Student: The target is lactoylglutathione lyase from Pseudoalteromonas: MQVDDIPAFVPSKDYQQSQAFYKAFGFELTTVSEKLCLCESGECGFFLQDFYQPQLANNLMLQLSVLDIDEVYSQLHKLNDFNVKHSDITQQPWGKELNLCGPAGELWQIIEFF

The starting minibinder is: HLTPKQQRRAKQRVEFEERVKKLAKDSKDPESIAVLKDILENEDLMDKGFRAARYAFNSWKKSGNWSAMLQFIKNWHRIVKREEAQ

Co-folded model of the target and the binder:
């Protein structure tokens, strides 16, 4: 089997607000269609949809592996206008992590591995 | 320098642009020609079009379904131009 990519589909409650959040958080956004855009950082990416179902949004969990979690934490502190919530950084045996609840309720586990 | 994933993407980008050039050369529909020429004349628009289309491009290439590629590009271009006007 040869796989090109496995981008997740992330719902939005307010599509324009979610687009603004992910752009401010550091992703590069590319329109794909009327109700779909691609959010990329380097070679990684996911699709953001103009589509909302609470069972989907509230049960979606993704991992964001980062090189510098302290920098990410500082960035999140500056993003106060997007109705998102994040935890403090906690240390685990395998790395440092924090949790981010995105604008539609989607959960991101943000982790810097040792 | 470039990772294997970056190399594959760079190769796809070149192939995508070459296909856009060929569609522009082969198309007889004035609307399609105008859209494709706009993309060929604007590197930012070419890059964005590639990023939007790249997940489907390998499938179109394997199947030879270039008419599907053209319809995607025309619809995508219409959306992007509307966004620029707002």
């Amino acid at each position: 089997m040869q796989v090109d990519d496995i981008p997740a589909f992330v719902p939005s409650k307010d599509y324009q607000q979610s687009q603004a959040f992910y752009k401010a958080f550091g992703f590069e956004l590319t329109t794909v269609s009327e109700k779909l855009c691609l959010c990329e950082s380097g070679e990684c990416g996911f699709f953001l949809q103009d589509f909302y179902q609470p069972q989907l949004a509230n049960n979606l969990m993704l991992q964001l592996s980062v090189l510098d979690i302290d920098e990410v934490y500082s960035q999140l502190h500056k993003l106060n206008d997007f109705n998102v919530k994040h935890s403090d950084i906690t240390q685990q045996p395998w790395g440092k992590e924090l949790n981010l609840c995105g604008p539609a309720g989607e959960l991101w586990q943000i982790i810097e591995f040792f | 320098h470039l990772t294997p994933k970056q190399q594959r993407r760079a190769k796809q980008r070149v192939e995508f642009e070459e296909r856009v050039k060929k569609l522009a050369k082969d198309s007889k529909d004035p609307e399609s020609i105008a859209v494709l020429k706009d993309i060929l004349e604007n590197e930012d628009l070419m890059d964005k079009g590639f990023r939007a289309a790249r997940y489907a491009f390998n499938s179109w290439k394997k199947s030879g379904n270039w008419s599907a590629m053209l319809q995607f590009i025309k619809n995508w271009h219409r959306i992007v131009k509307r966004e620029e006007a707002q």

Tutor: Every structure and every change in binding discussed here comes from calculation, not measurement.

Student: What do E31K, K48R and R51T do to the binder?

Tutor: Predicted affinity is about the same, so the starting design remains the current lead. On helix 3, Arg51 forms salt bridges with the target's Glu28 and Glu40 and a hydrogen bond to its Thr30. Thr51 only rests against Thr30, but the binder's Arg54 picks up Glu40, perhaps compensating. Binder position 48 still grazes Thr30, and 31 stays off the interface.

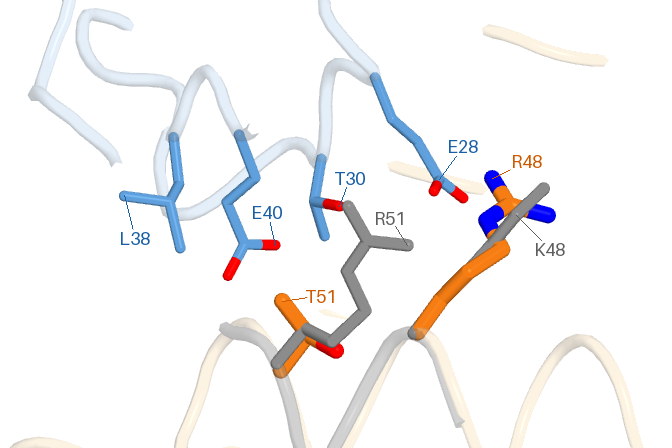
R51T and K48R near the target's Glu28, Thr30 and Glu40, with old side chains gray, new ones orange and target residues blue. These views use one predicted model apiece and draw its polar contacts as dashes; some don't hold up in repeat predictions, and the text doesn't count them.

Student: What about M69F, I79G and E83D on helix 4?

Tutor: The calculation strongly disfavors them and cannot place the binder reliably. In the lead, Ile79 lies against the target's Ser33 and Glu34, Glu83 hydrogen-bonds to its Thr31, and Met69 makes no lasting contact. Glycine removes a packing side chain and aspartate shortens the reach, so either could contribute.

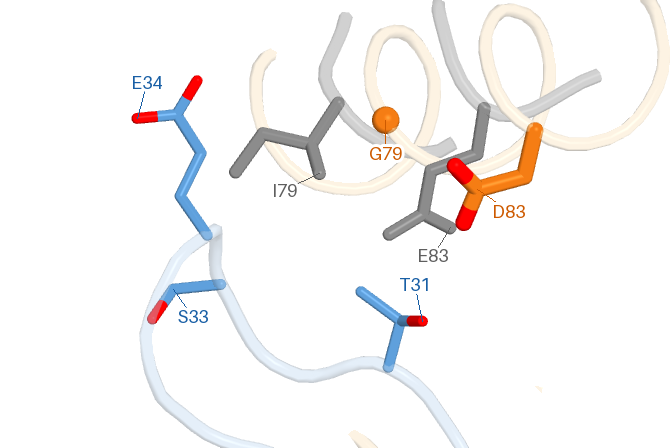
I79G and E83D beside the target's Thr31, Ser33 and Glu34.

Student: And R54G, N58Q and R82S?

Tutor: This design scores below the lead. The salt bridges from Arg54 to the target's Asp5 and from Arg82 to its Glu34 disappear, while position 58 makes no steady contact either way. The binder's Arg78 takes over Glu34 and its Arg9 moves from Glu40 to Asp4, but its Tyr55 loses the target's Pro7 and Leu38. That lost nonpolar packing may matter.

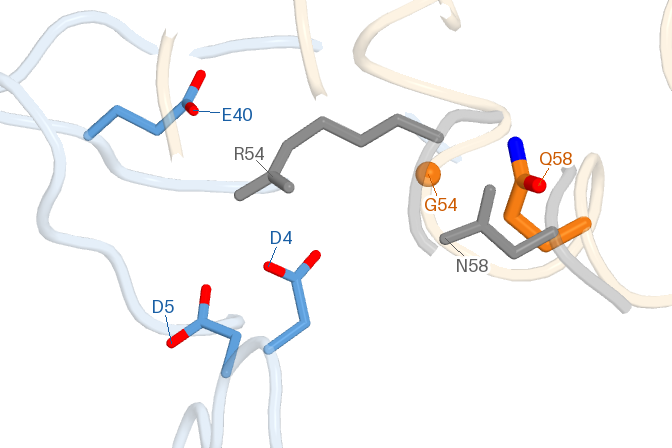
R54G and N58Q with the target's Asp4, Asp5 and Glu40.

Student: How do K5F, A52G and W76Y fare?

Tutor: Predicted affinity is much lower, with no dependable binding arrangement. In the lead, Lys5 and Trp76 hydrogen-bond to the target backbone at Glu43 and Thr31 respectively, and Ala52 touches the target's Val32. Phenylalanine has no side-chain donor, tyrosine holds its donor elsewhere, and glycine lacks alanine's methyl group.

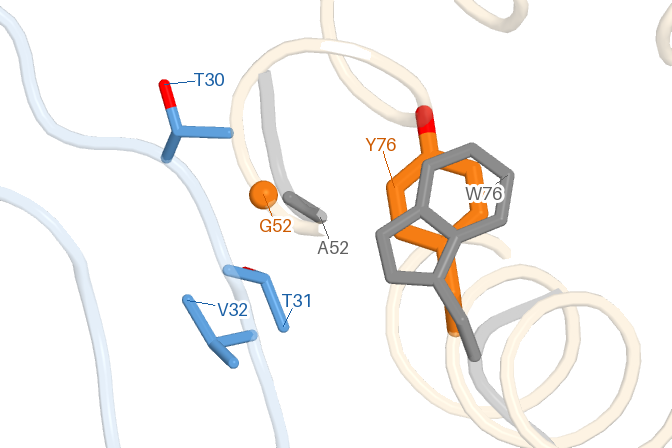
A52G and W76Y by the target's Thr30, Thr31 and Val32.

Student: Suppose the substitutions are A52I, R54H and F72S.

Tutor: They are predicted to weaken binding greatly, and the binder's position becomes uncertain. Ala52 and Phe72 both meet the target's Val32 in the lead. Isoleucine may crowd that spot, while serine removes a nonpolar ring. Histidine is also a poor match for Arg54's salt bridge to the target's Asp5.

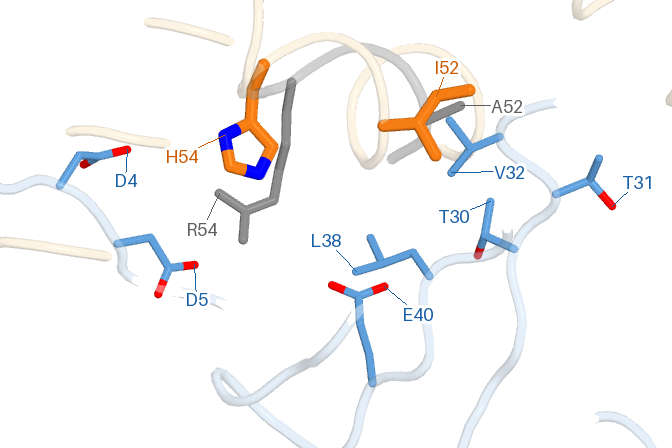
A52I and R54H near the target's Asp5, Val32 and Leu38.

Student: What happens with K5E, Q12Y and R51L?

Tutor: The design is disfavored, and its placement is too doubtful to read new contacts. Glu5 puts a negative charge where lysine met the target's Glu43, which could repel. Leucine cannot make Arg51's salt bridges, though the earlier threonine design tolerated their loss. Gln12 has no regular target partner.

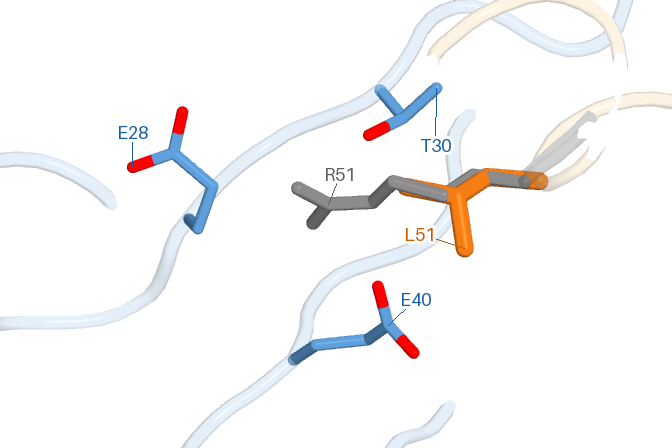
R51L beside the target's Glu28, Thr30 and Glu40.

Student: How about K5F, Q6Y and E83Y?

Tutor: That combination scores far below the lead and yields no trustworthy complex. Lys5 and Gln6, on helix 1, normally sit against the target's Glu43, and aromatic rings may suit that acidic loop poorly. Tyrosine may also be unable to reproduce Glu83's hydrogen bond to the target's Thr31.

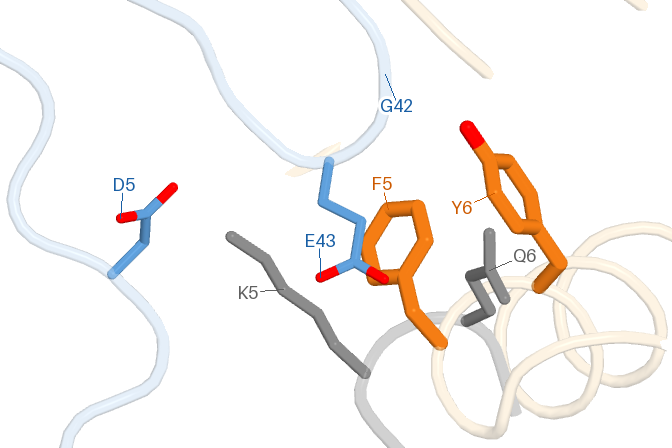
K5F and Q6Y near the target's Asp5, Gly42 and Glu43.

Student: And A52R, I79V and R82I?

Tutor: Predicted affinity drops sharply, and the docking is unresolved. Arginine puts a long, charged chain where Ala52 meets the target's nonpolar Val32. Isoleucine cannot replace Arg82's salt bridge to the target's Glu34, and valine trims Ile79 nearby. Crowding at 52 is plausible but not isolated.

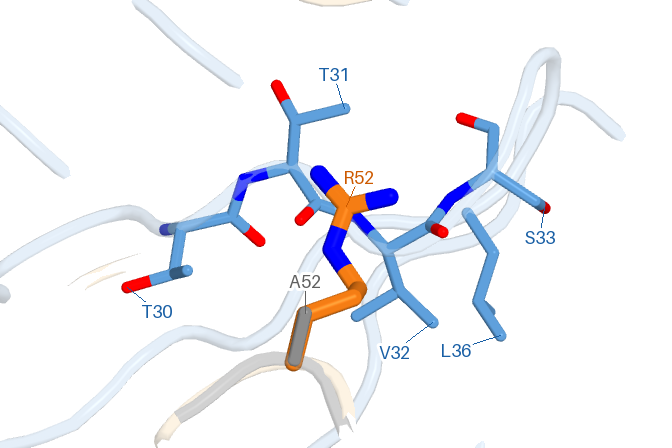
A52R laid onto the earlier design's pose, near the target's Thr31, Val32 and Ser33.

Student: What comes of K5H, N58K and I79H?

Tutor: These are heavily disfavored, again without a credible placement. Histidine is shorter than Lys5 and mostly neutral, so it may serve the target's Glu43 less well. At 79 it sets a polar ring where isoleucine fitted against the target's Ser33 and Glu34. Asn58 has no stable contact to lose.

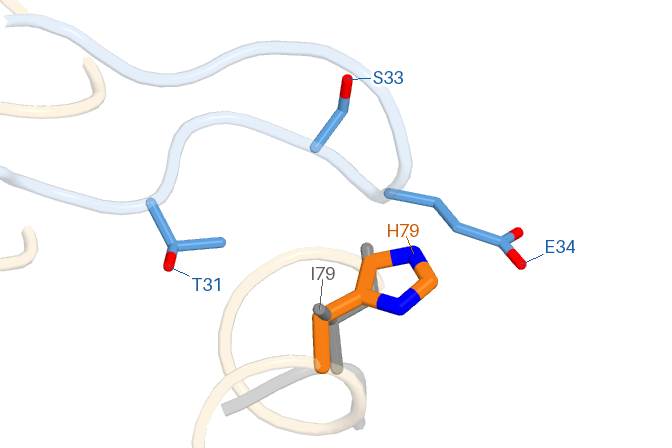
I79H by the target's Thr31, Ser33 and Glu34.

Student: What about K5M, A52L and F72M?

Tutor: Binding is predicted to be much weaker, with no clear bound structure. Methionine lacks the amino group Lys5 offers to the target's Glu43. Leu52 and Met72 are still nonpolar, but differ in shape from the pair that meets the target's Val32, suggesting that hydrophobicity alone may not suffice.

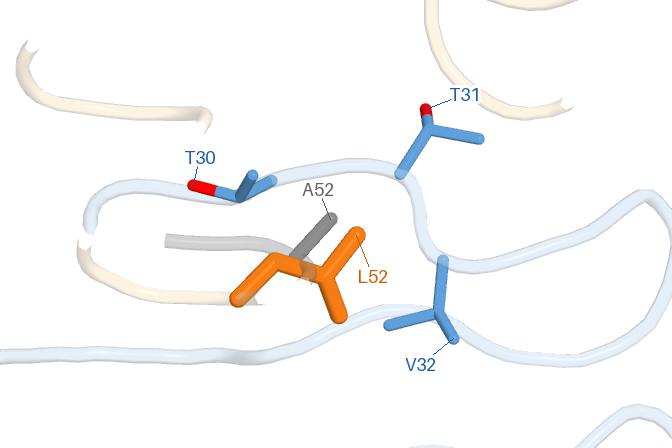
A52L beside the target's Thr30, Thr31 and Val32.

Student: How do Q6K, E31K and A56E compare?

Tutor: Predicted affinity is higher, and this design becomes the current lead. Lys6 lies against the target's Glu43 as glutamine did, now with a complementary charge. The binder's Thr3 gains a hydrogen bond to Glu43, its Arg78 pairs with Glu34, and its Arg9 trades Glu40 for Asp4. Binder positions 31 and 56 make no steady contact before or after, and no single substitution can take the credit.

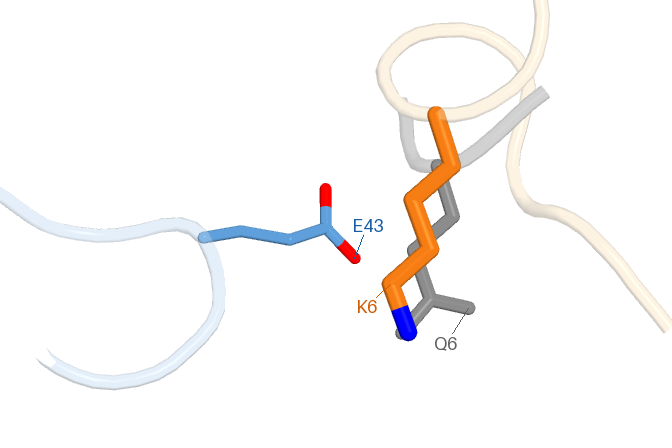
Q6K next to the target's Glu43.

Student: On that lead, what do K48Q, Y55L and E83D do?

Tutor: The calculation disfavors them. Tyr55 hydrogen-bonds to the target's Asp5 and covers its Pro7, Leu38 and Phe47, whereas leucine, smaller and without a hydroxyl, keeps only Phe47. Asp83 loses glutamate's hydrogen bond to the target's Thr31, and position 48 still brushes Thr30. A new bridge from the binder's Arg54 to Glu40 apparently cannot compensate.

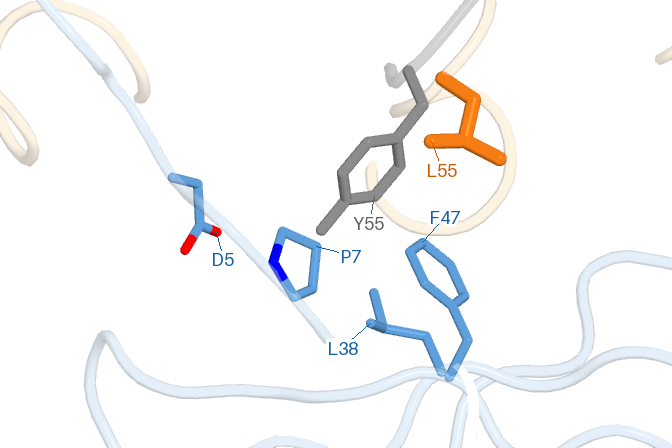
Y55L with the target's Asp5, Pro7, Leu38 and Phe47.

Student: And K48N, V80Y and R82Y?

Tutor: Predicted affinity is lower. Tyr82 gives up arginine's salt bridge to the target's Glu34, and Tyr80 loses valine's light touch on its Thr31. The binder's Trp76 also loses its hydrogen bond to that threonine's backbone, perhaps because the added bulk shifts helix 4. Asn48, like lysine, only skims the target's Thr30.

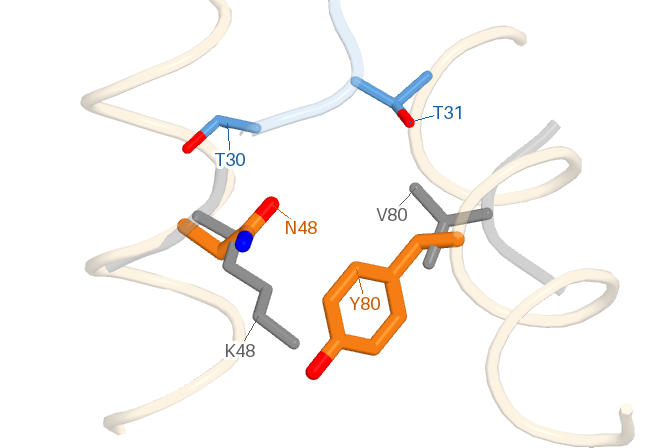
K48N and V80Y near the target's Thr30 and Thr31.

Student: What about R51T, R54A and I79V?

Tutor: They are predicted to strengthen binding, giving a new current lead. Thr51 keeps its packing with the target's Thr30 but drops arginine's hydrogen bond and its bridges to Glu28 and Glu40. Ala54 gives up the target's Asp5. Val79 retains isoleucine's contacts with the target's Thr31, Ser33 and Glu34, and the binder's Trp76 now reaches Val32. Smaller side chains may allow a closer fit, though the contacts do not fully explain the gain.

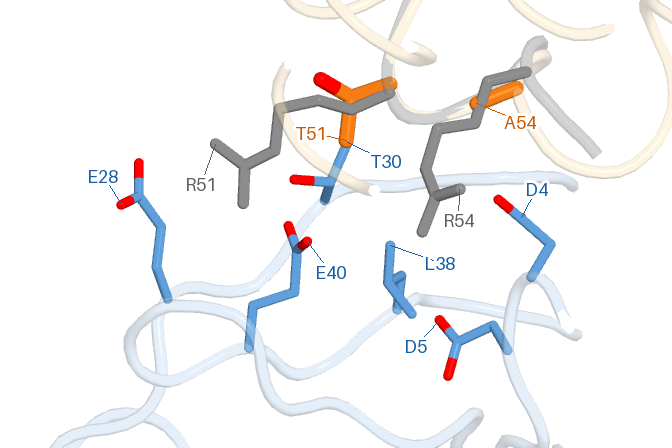
R51T and R54A near the target's Asp5, Glu28, Thr30 and Glu40.

Student: How do A52L, Y55T and V80A fare from there?

Tutor: They score far below the lead, leaving the binding geometry in doubt. Leucine again enlarges Ala52 beside the target's Val32. Threonine is probably too short to span the target's Asp5, Pro7, Leu38 and Phe47 as Tyr55 does, and alanine shrinks Val80, which now rests on the target's Thr31.

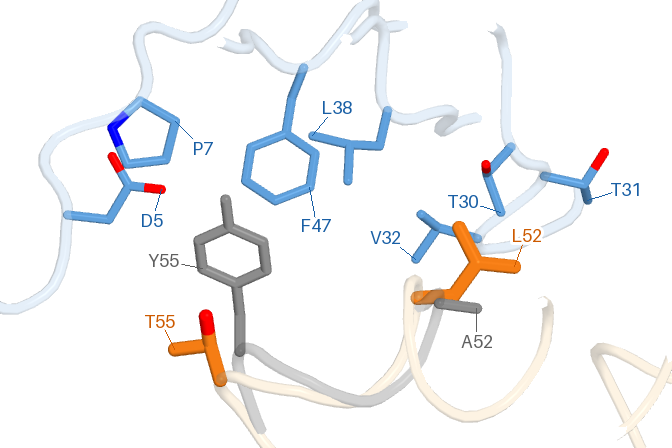
Y55T and A52L laid onto the earlier design's pose, with the target's Asp5, Val32, Leu38 and Phe47.

Student: And F72W, V79D and E83I?

Tutor: Predicted affinity is far lower. Trp72 hardly reaches the target's Val32, which phenylalanine contacted well. Asp79 gains a hydrogen bond to the backbone of the target's Glu34, but brings like charges together there and loses valine's contact with Thr31. Ile83 cannot make glutamate's hydrogen bond to Thr31, and the binder's Trp76 loses its packing there too.

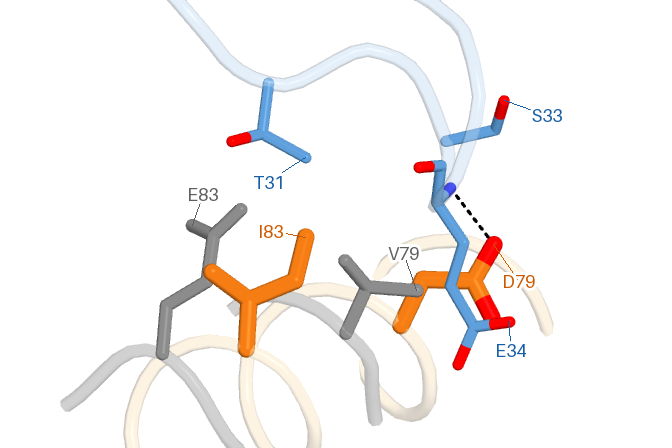
V79D and E83I by the target's Thr31, Ser33 and Glu34.

Student: Which design is best overall?

Tutor: The one carrying Q6K, E31K, A56E, R51T, R54A and I79V. Its predicted affinity is far higher than the start's, and its interface is modelled with confidence.

Its sequence is: HLTPKKQRRAKQRVEFEERVKKLAKDSKDPKSIAVLKDILENEDLMDKGFTAAAYEFNSWKKSGNWSAMLQFIKNWHRVVKREEAQ

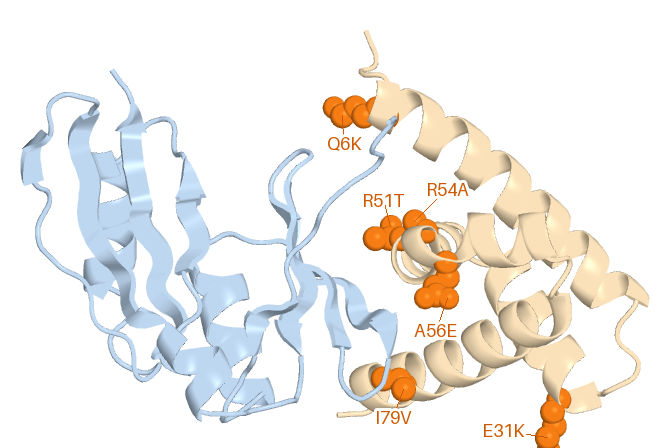
The final complex, with the target pale blue, the binder pale orange and side chains that differ from the start as orange spheres.

Student: What does this target want from a binder?

Tutor: The predictions favor close packing along the target's Thr30 to Ser33 strand, flanked by positive charges. In the binder, that means small Ala52 and aromatic Phe72 against the target's Val32, Trp76 and Glu83 hydrogen-bonding to its Thr31, and aliphatic side chains at 79 and 80. Tyr55 supplies a ring for the target's Pro7, Leu38 and Phe47 and a hydroxyl for its Asp5.

The binder's Lys5, Lys6, Arg8 and Arg9 face the target's acidic Asp4, Asp5 and Glu43, while its Arg78 and Arg82 pair with Glu34. The arginines at binder positions 51 and 54 appear dispensable.

The calculation disfavors designs that replace the binder's Lys5, Ala52, Phe72, Arg82 or Glu83, shrink its Tyr55, or put an acid beside the target's Glu34 or Glu43. Because the substitutions come in groups, each of these preferences is an inference.